# Mutating a nanobody against a PqqD family protein from Micromonosporaceae

Target sequence: MTGAAEPVYRVAPAGTAWRRAGDEIVVLDTTSSVYFGLDRSGALLWTRLVDGATSTELVAALTADTPVPAERAVADVRRFLDALLHHGLIQST

Starting nanobody (the binder, numbered sequentially): QVQLVESGGGSAQPGGSLRLSCAVSGSISNIYSIGWFRQAPGKQRELVARISRRGGSTNYADSVKGRFTISRDNGWNTVYLQSNSLKPEDSAVYYCNVRIPLVGGSAYELYWGQGTQVTVSS

Folding the sequences together gives this model.
Amino acid sequence: MTGAAEPVYRVAPAGTAWRRAGDEIVVLDTTSSVYFGLDRSGALLWTRLVDGATSTELVAALTADTPVPAERAVADVRRFLDALLHHGLIQST
Amino acid sequence: QVQLVESGGGSAQPGGSLRLSCAVSGSISNIYSIGWFRQAPGKQRELVARISRRGGSTNYADSVKGRFTISRDNGWNTVYLQSNSLKPEDSAVYYCNVRIPLVGGSAYELYWGQGTQVTVSS
């Protein structure tokens, strides 16, 4: 049995501002002045990332909201996290 | 990487029409949707109409349904808002907005134009 802990992902506390717009979220990277939008599913995941979440927790949240195959949910969450990490909107611990 | 230029604003009489244009340039192959938003003095910016690249589906604010029509050219280089039966409450700055998806995601980059004024006399 592996005891390795999963990384916890969290919204970057510096340089990121955000607000809800309906069921979507608008994010501003204040260091680059680039705006990002998150659709309904992205906003769901973002609200978990505000408090910190593992990939496993994000997959569970997505599948509870939208009935999709588990393999698709895993792939979608991985791509979402990779994109947010690449743009510096989240960090891992 | 995307530039947006609105045009076609101006003054109209009640019941009149204006055709707004949004010229889109830069890296346009990845556009997810193009929309028109408007902002009247003292109010928040609100969606007017949106057209999605995949499937071509449209979405309109209730306040403009049946009066406004969003369309685009075949290359998505220009998006239009045909604004008919104009009312004084349609007076606002109209903004073009583009959403470009991040790779595989439920996240998008958002691009805005500088806006074009529409004024409908009372």

All structures and binding changes here come from computer predictions, not from lab measurements.

## Trial 1: Y108D

Y108D, in the nanobody's CDR3, is predicted to destabilize the complex. Y108 forms a backbone hydrogen bond with target G37 and rests against target D39, while the mutant cannot be placed reliably. Aspartate removes the ring and may be repelled by D39. The starting design remains the template.

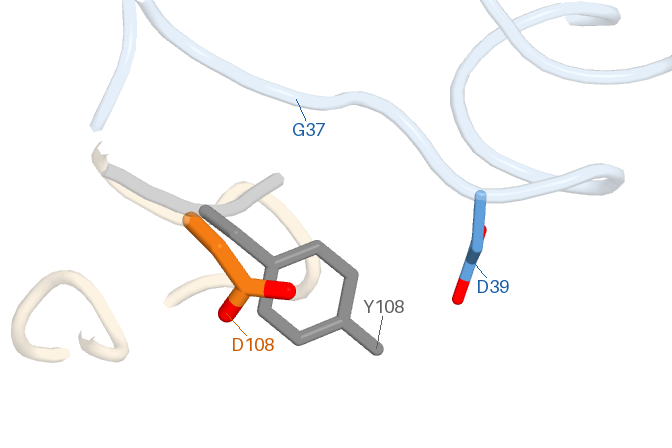
Y108D near target G37 and D39, with the old side chain in gray, the new one in orange and target residues in blue. In every panel, a dashed line is a polar contact in that particular model; only those that persist from model to model count as bonds in the text.

## Trial 2: L110V

With L110V in CDR3, computed binding goes down. L110 covers target strand residues V26, Y35, F36 and G37, and its backbone hydrogen bonds to Y35. The mutant's binding mode is uncertain, but valine may be too short to span this patch.

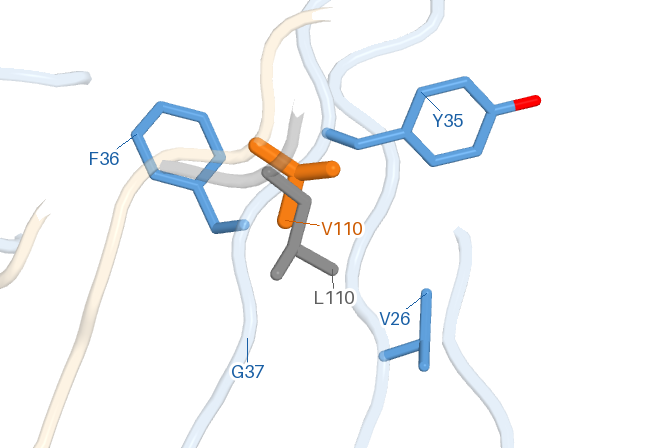
L110V with target V26, Y35, F36 and G37.

## Trial 3: L102Q

The CDR3 mutation L102Q is predicted to be deleterious. Leucine lies against target F36 and the helix residues A83 and H87, whereas glutamine gives no dependable structure. A polar amide probably suits this largely nonpolar surface poorly.

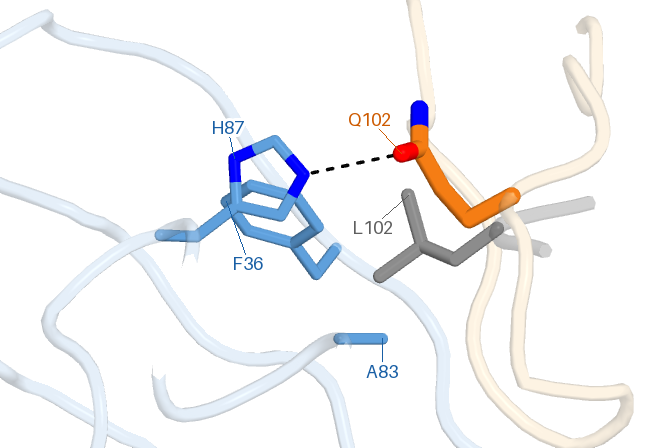
L102Q with target F36, A83 and H87.

## Trial 4: L110Q

L110Q lowers computed binding and leaves the docking uncertain. Glutamine has the reach that valine lacks, but brings a polar tip to target V26, Y35 and F36. The site seems to need both length and hydrophobicity.

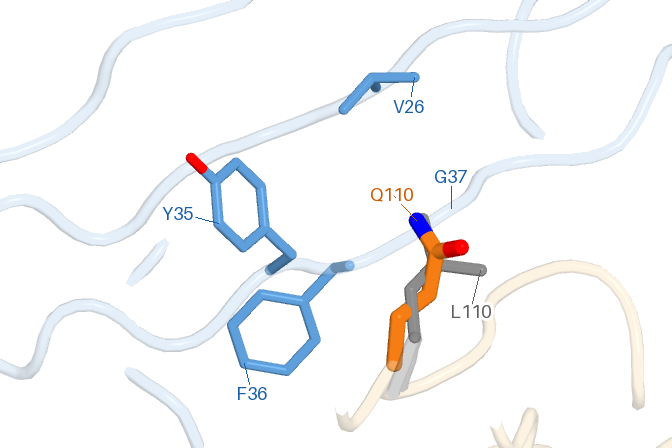
L110Q with target V26, Y35, F36 and G37.

## Trial 5: A107V and Y108N

Together, A107V and Y108N are predicted to be neutral, so the template stays. In CDR3, A107 only grazes target G37, L38, F80 and L84, while valine settles against the last three. N108 keeps the backbone bond to G37 but loses the contact with D39.

Elsewhere, binder Q44, R50 and V103 pick up target R19, E24 and R79, respectively. Binder L102 loses A83, E109 loses F36, and S106 loses a hydrogen bond to D39. Gains may offset losses, but the two mutations cannot be judged separately.

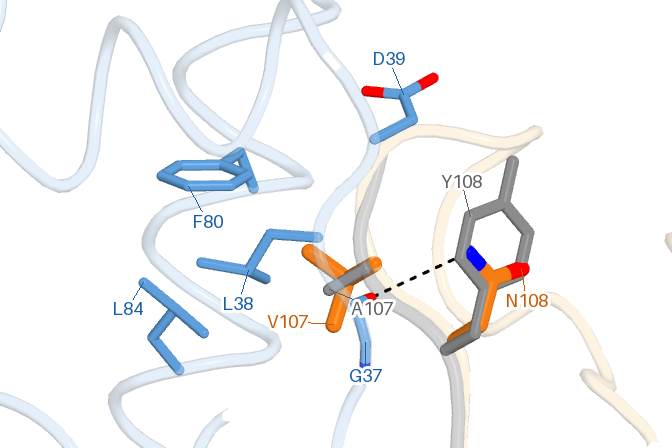
A107V and Y108N with target G37, L38, D39, F80 and L84.

## Trial 6: R99Y and Y108R

The pair R99Y and Y108R is predicted to destabilize the complex severely, and no reliable arrangement emerges. Tyrosine cannot reproduce the salt bridge from CDR3's R99 to target E24, and the ring beside target D39 goes too. Either loss could be responsible.

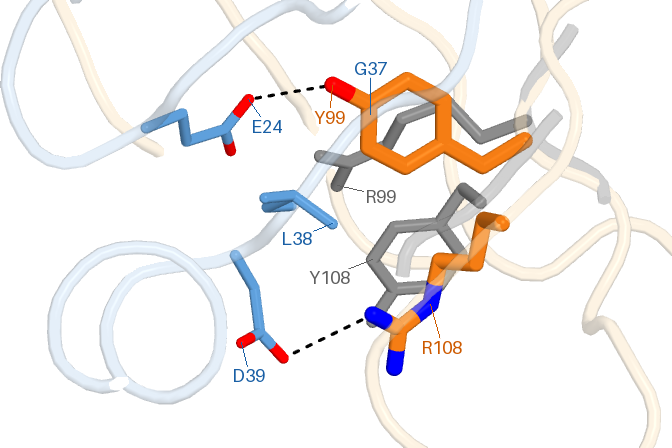
R99Y and Y108R with target E24, G37, L38 and D39.

## Trial 7: A107W

Computed binding drops with A107W. Alanine's light contact with target L38, F80 and L84 suggests spare room, but perhaps not enough for a rigid double ring. The mutant is too poorly placed to confirm a clash.

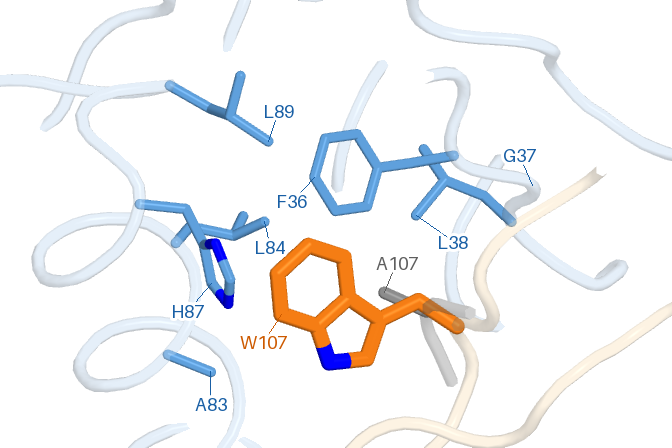
A107W with target F36, G37, L38, A83, L84, H87 and L89.

## Trial 8: Y108M

Y108M is predicted to be deleterious, with no trustworthy binding mode. Methionine is uncharged, so repulsion from target D39 cannot explain every setback here. The tyrosine ring probably contributes something, although asparagine is tolerated alongside A107V.

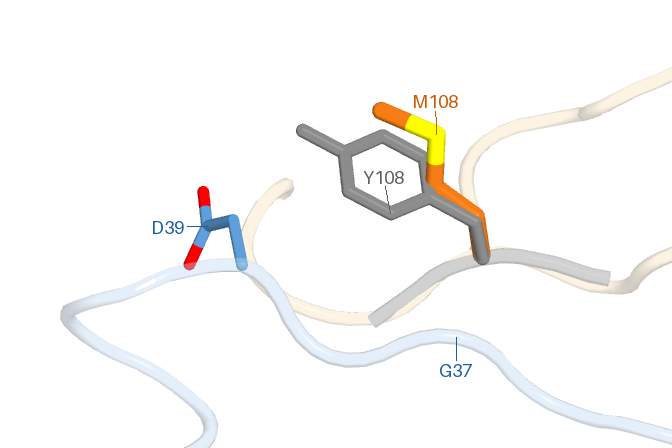
Y108M with target G37 and D39.

## Trial 9: L102I

L102I is predicted to stabilize the complex and becomes the template. Isoleucine keeps target F36 and H87 but gives up A83, and binder S106 loses one hydrogen bond to target D39. The contacts do not explain the gain, though the side chain stays aliphatic and the same size.

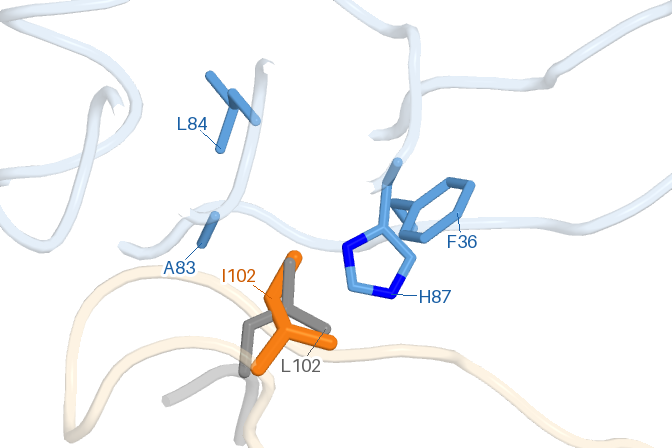
L102I with target F36, A83, L84 and H87.

## Trial 10: A107Y and L110A

Combining A107Y with L110A sends computed binding sharply down, and the nanobody's position becomes uncertain. Tyrosine may crowd target L38 and F80, while alanine removes most of the side chain that covers target Y35, F36 and G37. Their separate costs are unknown.

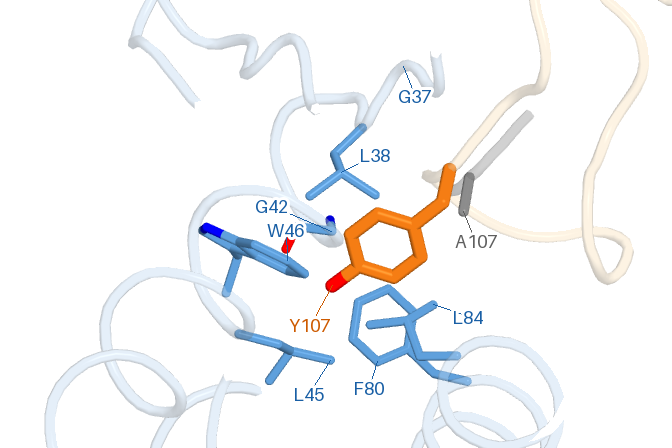
A107Y, laid onto the template's pose, with target G37, L38, G42, L45, W46, F80 and L84.

## Trial 11: Y108P

Y108P is predicted to be strongly deleterious. In this template, Y108 hydrogen bonds to target E24 and pairs its backbone with target G37. The mutant has no reliable placement, but proline lacks both the hydroxyl and a backbone NH, and its constrained geometry probably disrupts the pairing.

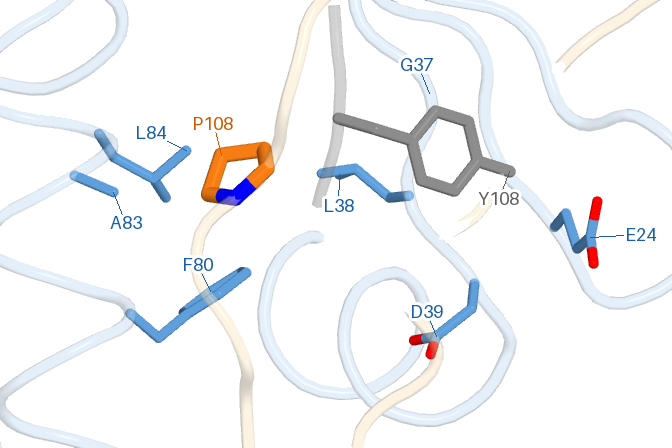
Y108P with target E24, G37, L38, D39, F80, A83 and L84.

## Trial 12: L110K

L110K is predicted to destabilize the complex greatly, leaving no convincing docked structure. Lysine brings a charge to where leucine covers target Y35, F36 and G37. The likely cost of shielding that charge from water fits a preference for a nonpolar side chain.

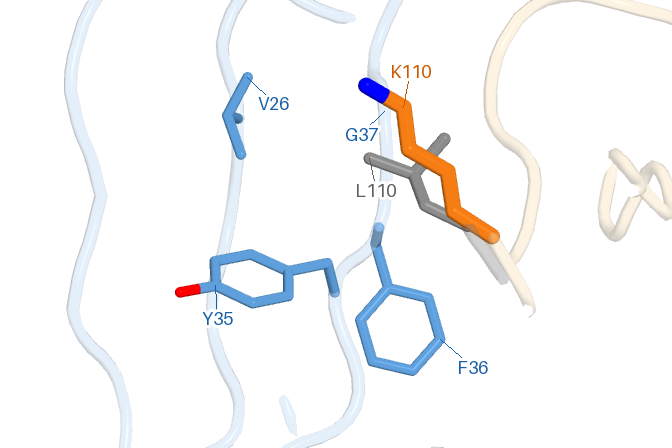
L110K with target V26, Y35, F36 and G37.

## Trial 13: Y32D and E109R

With Y32D and E109R, computed binding goes up, and both enter the template. Position 32, in CDR1, has no consistent target contact before or after. In CDR3, E109 touches target F36, while R109 leans on V34, plausibly through its aliphatic stem.

Binder Q44 also meets target R19, R50 forms a salt bridge with target E24, and L110 regains target V26. The benefit may come from this wider adjustment, and neither mutation can claim it alone.

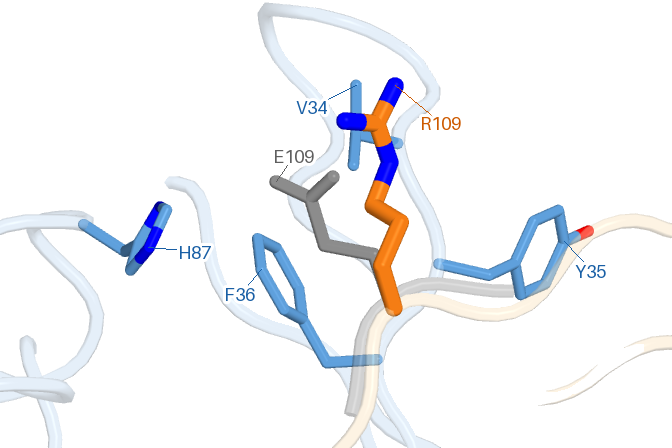
E109R with target V34, Y35, F36 and H87.

## Trial 14: S106V and R109P

S106V with R109P is predicted to be highly deleterious, and the docking is unresolved. S106, in CDR3, touches target F80 and forms a backbone bond with target D39, while R109 contacts target V34. Valine might crowd the first site, and proline might distort the backbone between binder Y108 and L110, which both pair with the target strand.

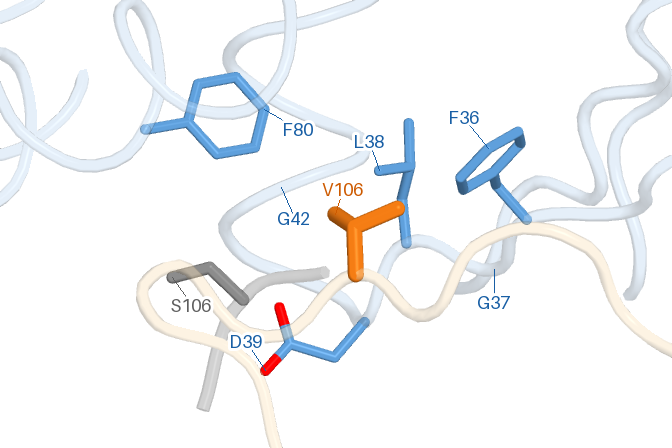
S106V, laid onto the template's pose, with target F36, G37, L38, D39, G42 and F80.

## Trial 15: A107L

A107L is predicted to be beneficial and is carried into the template. Alanine only brushes target G37, L38 and F80, whereas leucine nestles among F36, L38, F80, A83 and L84. It appears to fill a hydrophobic pocket between strand and helix, without the rigid bulk of an aromatic ring.

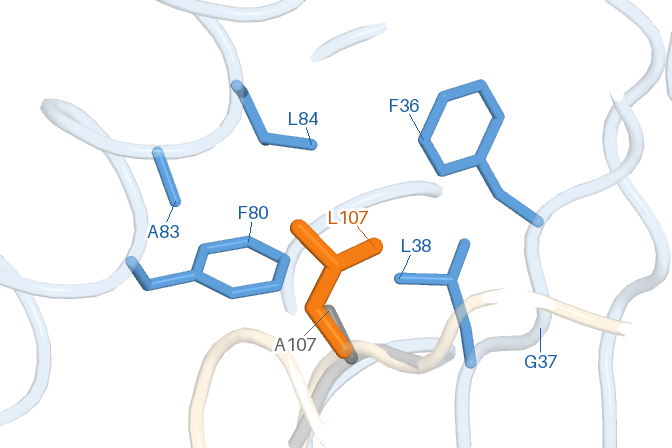
A107L with target F36, G37, L38, F80, A83 and L84.

## Trial 16: L107G

Computed binding falls steeply with L107G. Leucine's pocket contacts shrink to a faint touch of target G37 and L38. Binder I102 gains target A83 and S106 recovers a hydrogen bond to target D39, but these do not compensate. Glycine probably empties the pocket and may also loosen the loop.

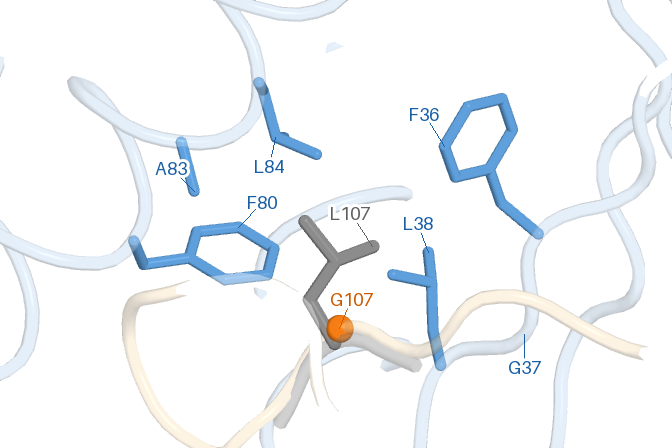
L107G with target F36, G37, L38, F80, A83 and L84.

## Trial 17: I102W and R109V

I102W plus R109V is predicted to destabilize the complex severely, with no dependable structure. Tryptophan may be too bulky for isoleucine's spot against target F36 and H87, and valine may not reach target V34 as arginine does. The trial cannot separate these effects.

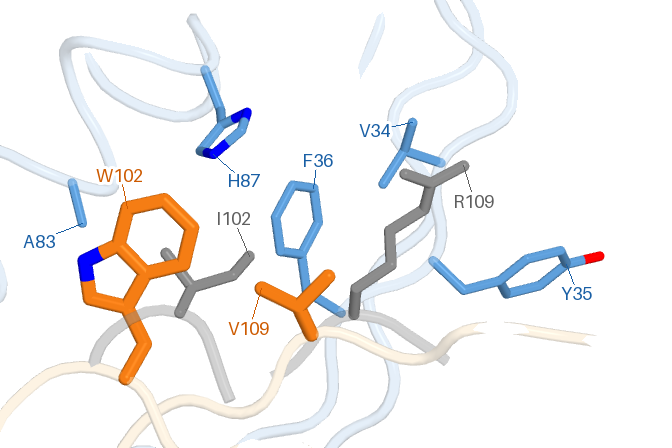
I102W and R109V with target V34, Y35, F36, A83 and H87.

## The resulting design

The best design is the template from trial 15, carrying Y32D, L102I, A107L and E109R. Its predicted binding is far better than the starting nanobody's, though its modelled interface is only moderately confident.

Final sequence: QVQLVESGGGSAQPGGSLRLSCAVSGSISNIDSIGWFRQAPGKQRELVARISRRGGSTNYADSVKGRFTISRDNGWNTVYLQSNSLKPEDSAVYYCNVRIPIVGGSLYRLYWGQGTQVTVSS

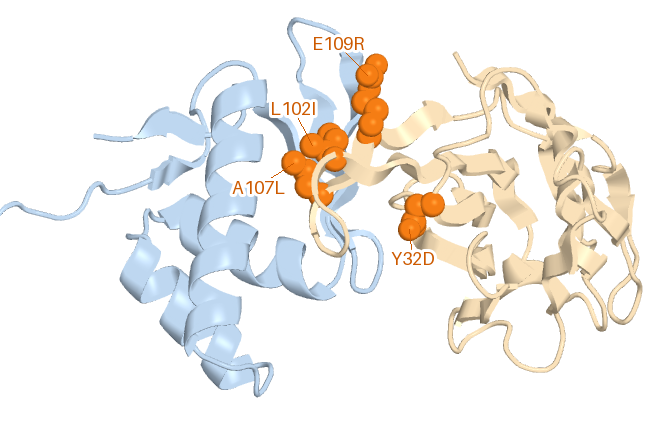
The final complex, with the target in pale blue, the binder in pale orange and mutated side chains as orange spheres.

## What this target wants from a binder

The predictions favor a CDR3 that runs along the target's strand, with backbone bonds from binder 106, 108 and 110 to target D39, G37 and Y35. Aliphatic side chains of the right size anchor it: leucine at 107 in the pocket lined by target F36, L38, F80, A83 and L84, leucine at 110 over V26 and Y35, and isoleucine at 102 against F36 and H87. Tyrosine is the best-supported choice at 108.

Around this core, binder R50 and R99 form salt bridges with target E24, and Q44, V103 and W112 touch target R19, R79 and Y35, respectively. R109 is supported only together with D32, and S106 and R99 are never mutated alone.

The predictions argue against glycine or large aromatics at 107, shorter, polar or charged residues at 110, glutamine at 102, and proline in the stretch that pairs with the target strand.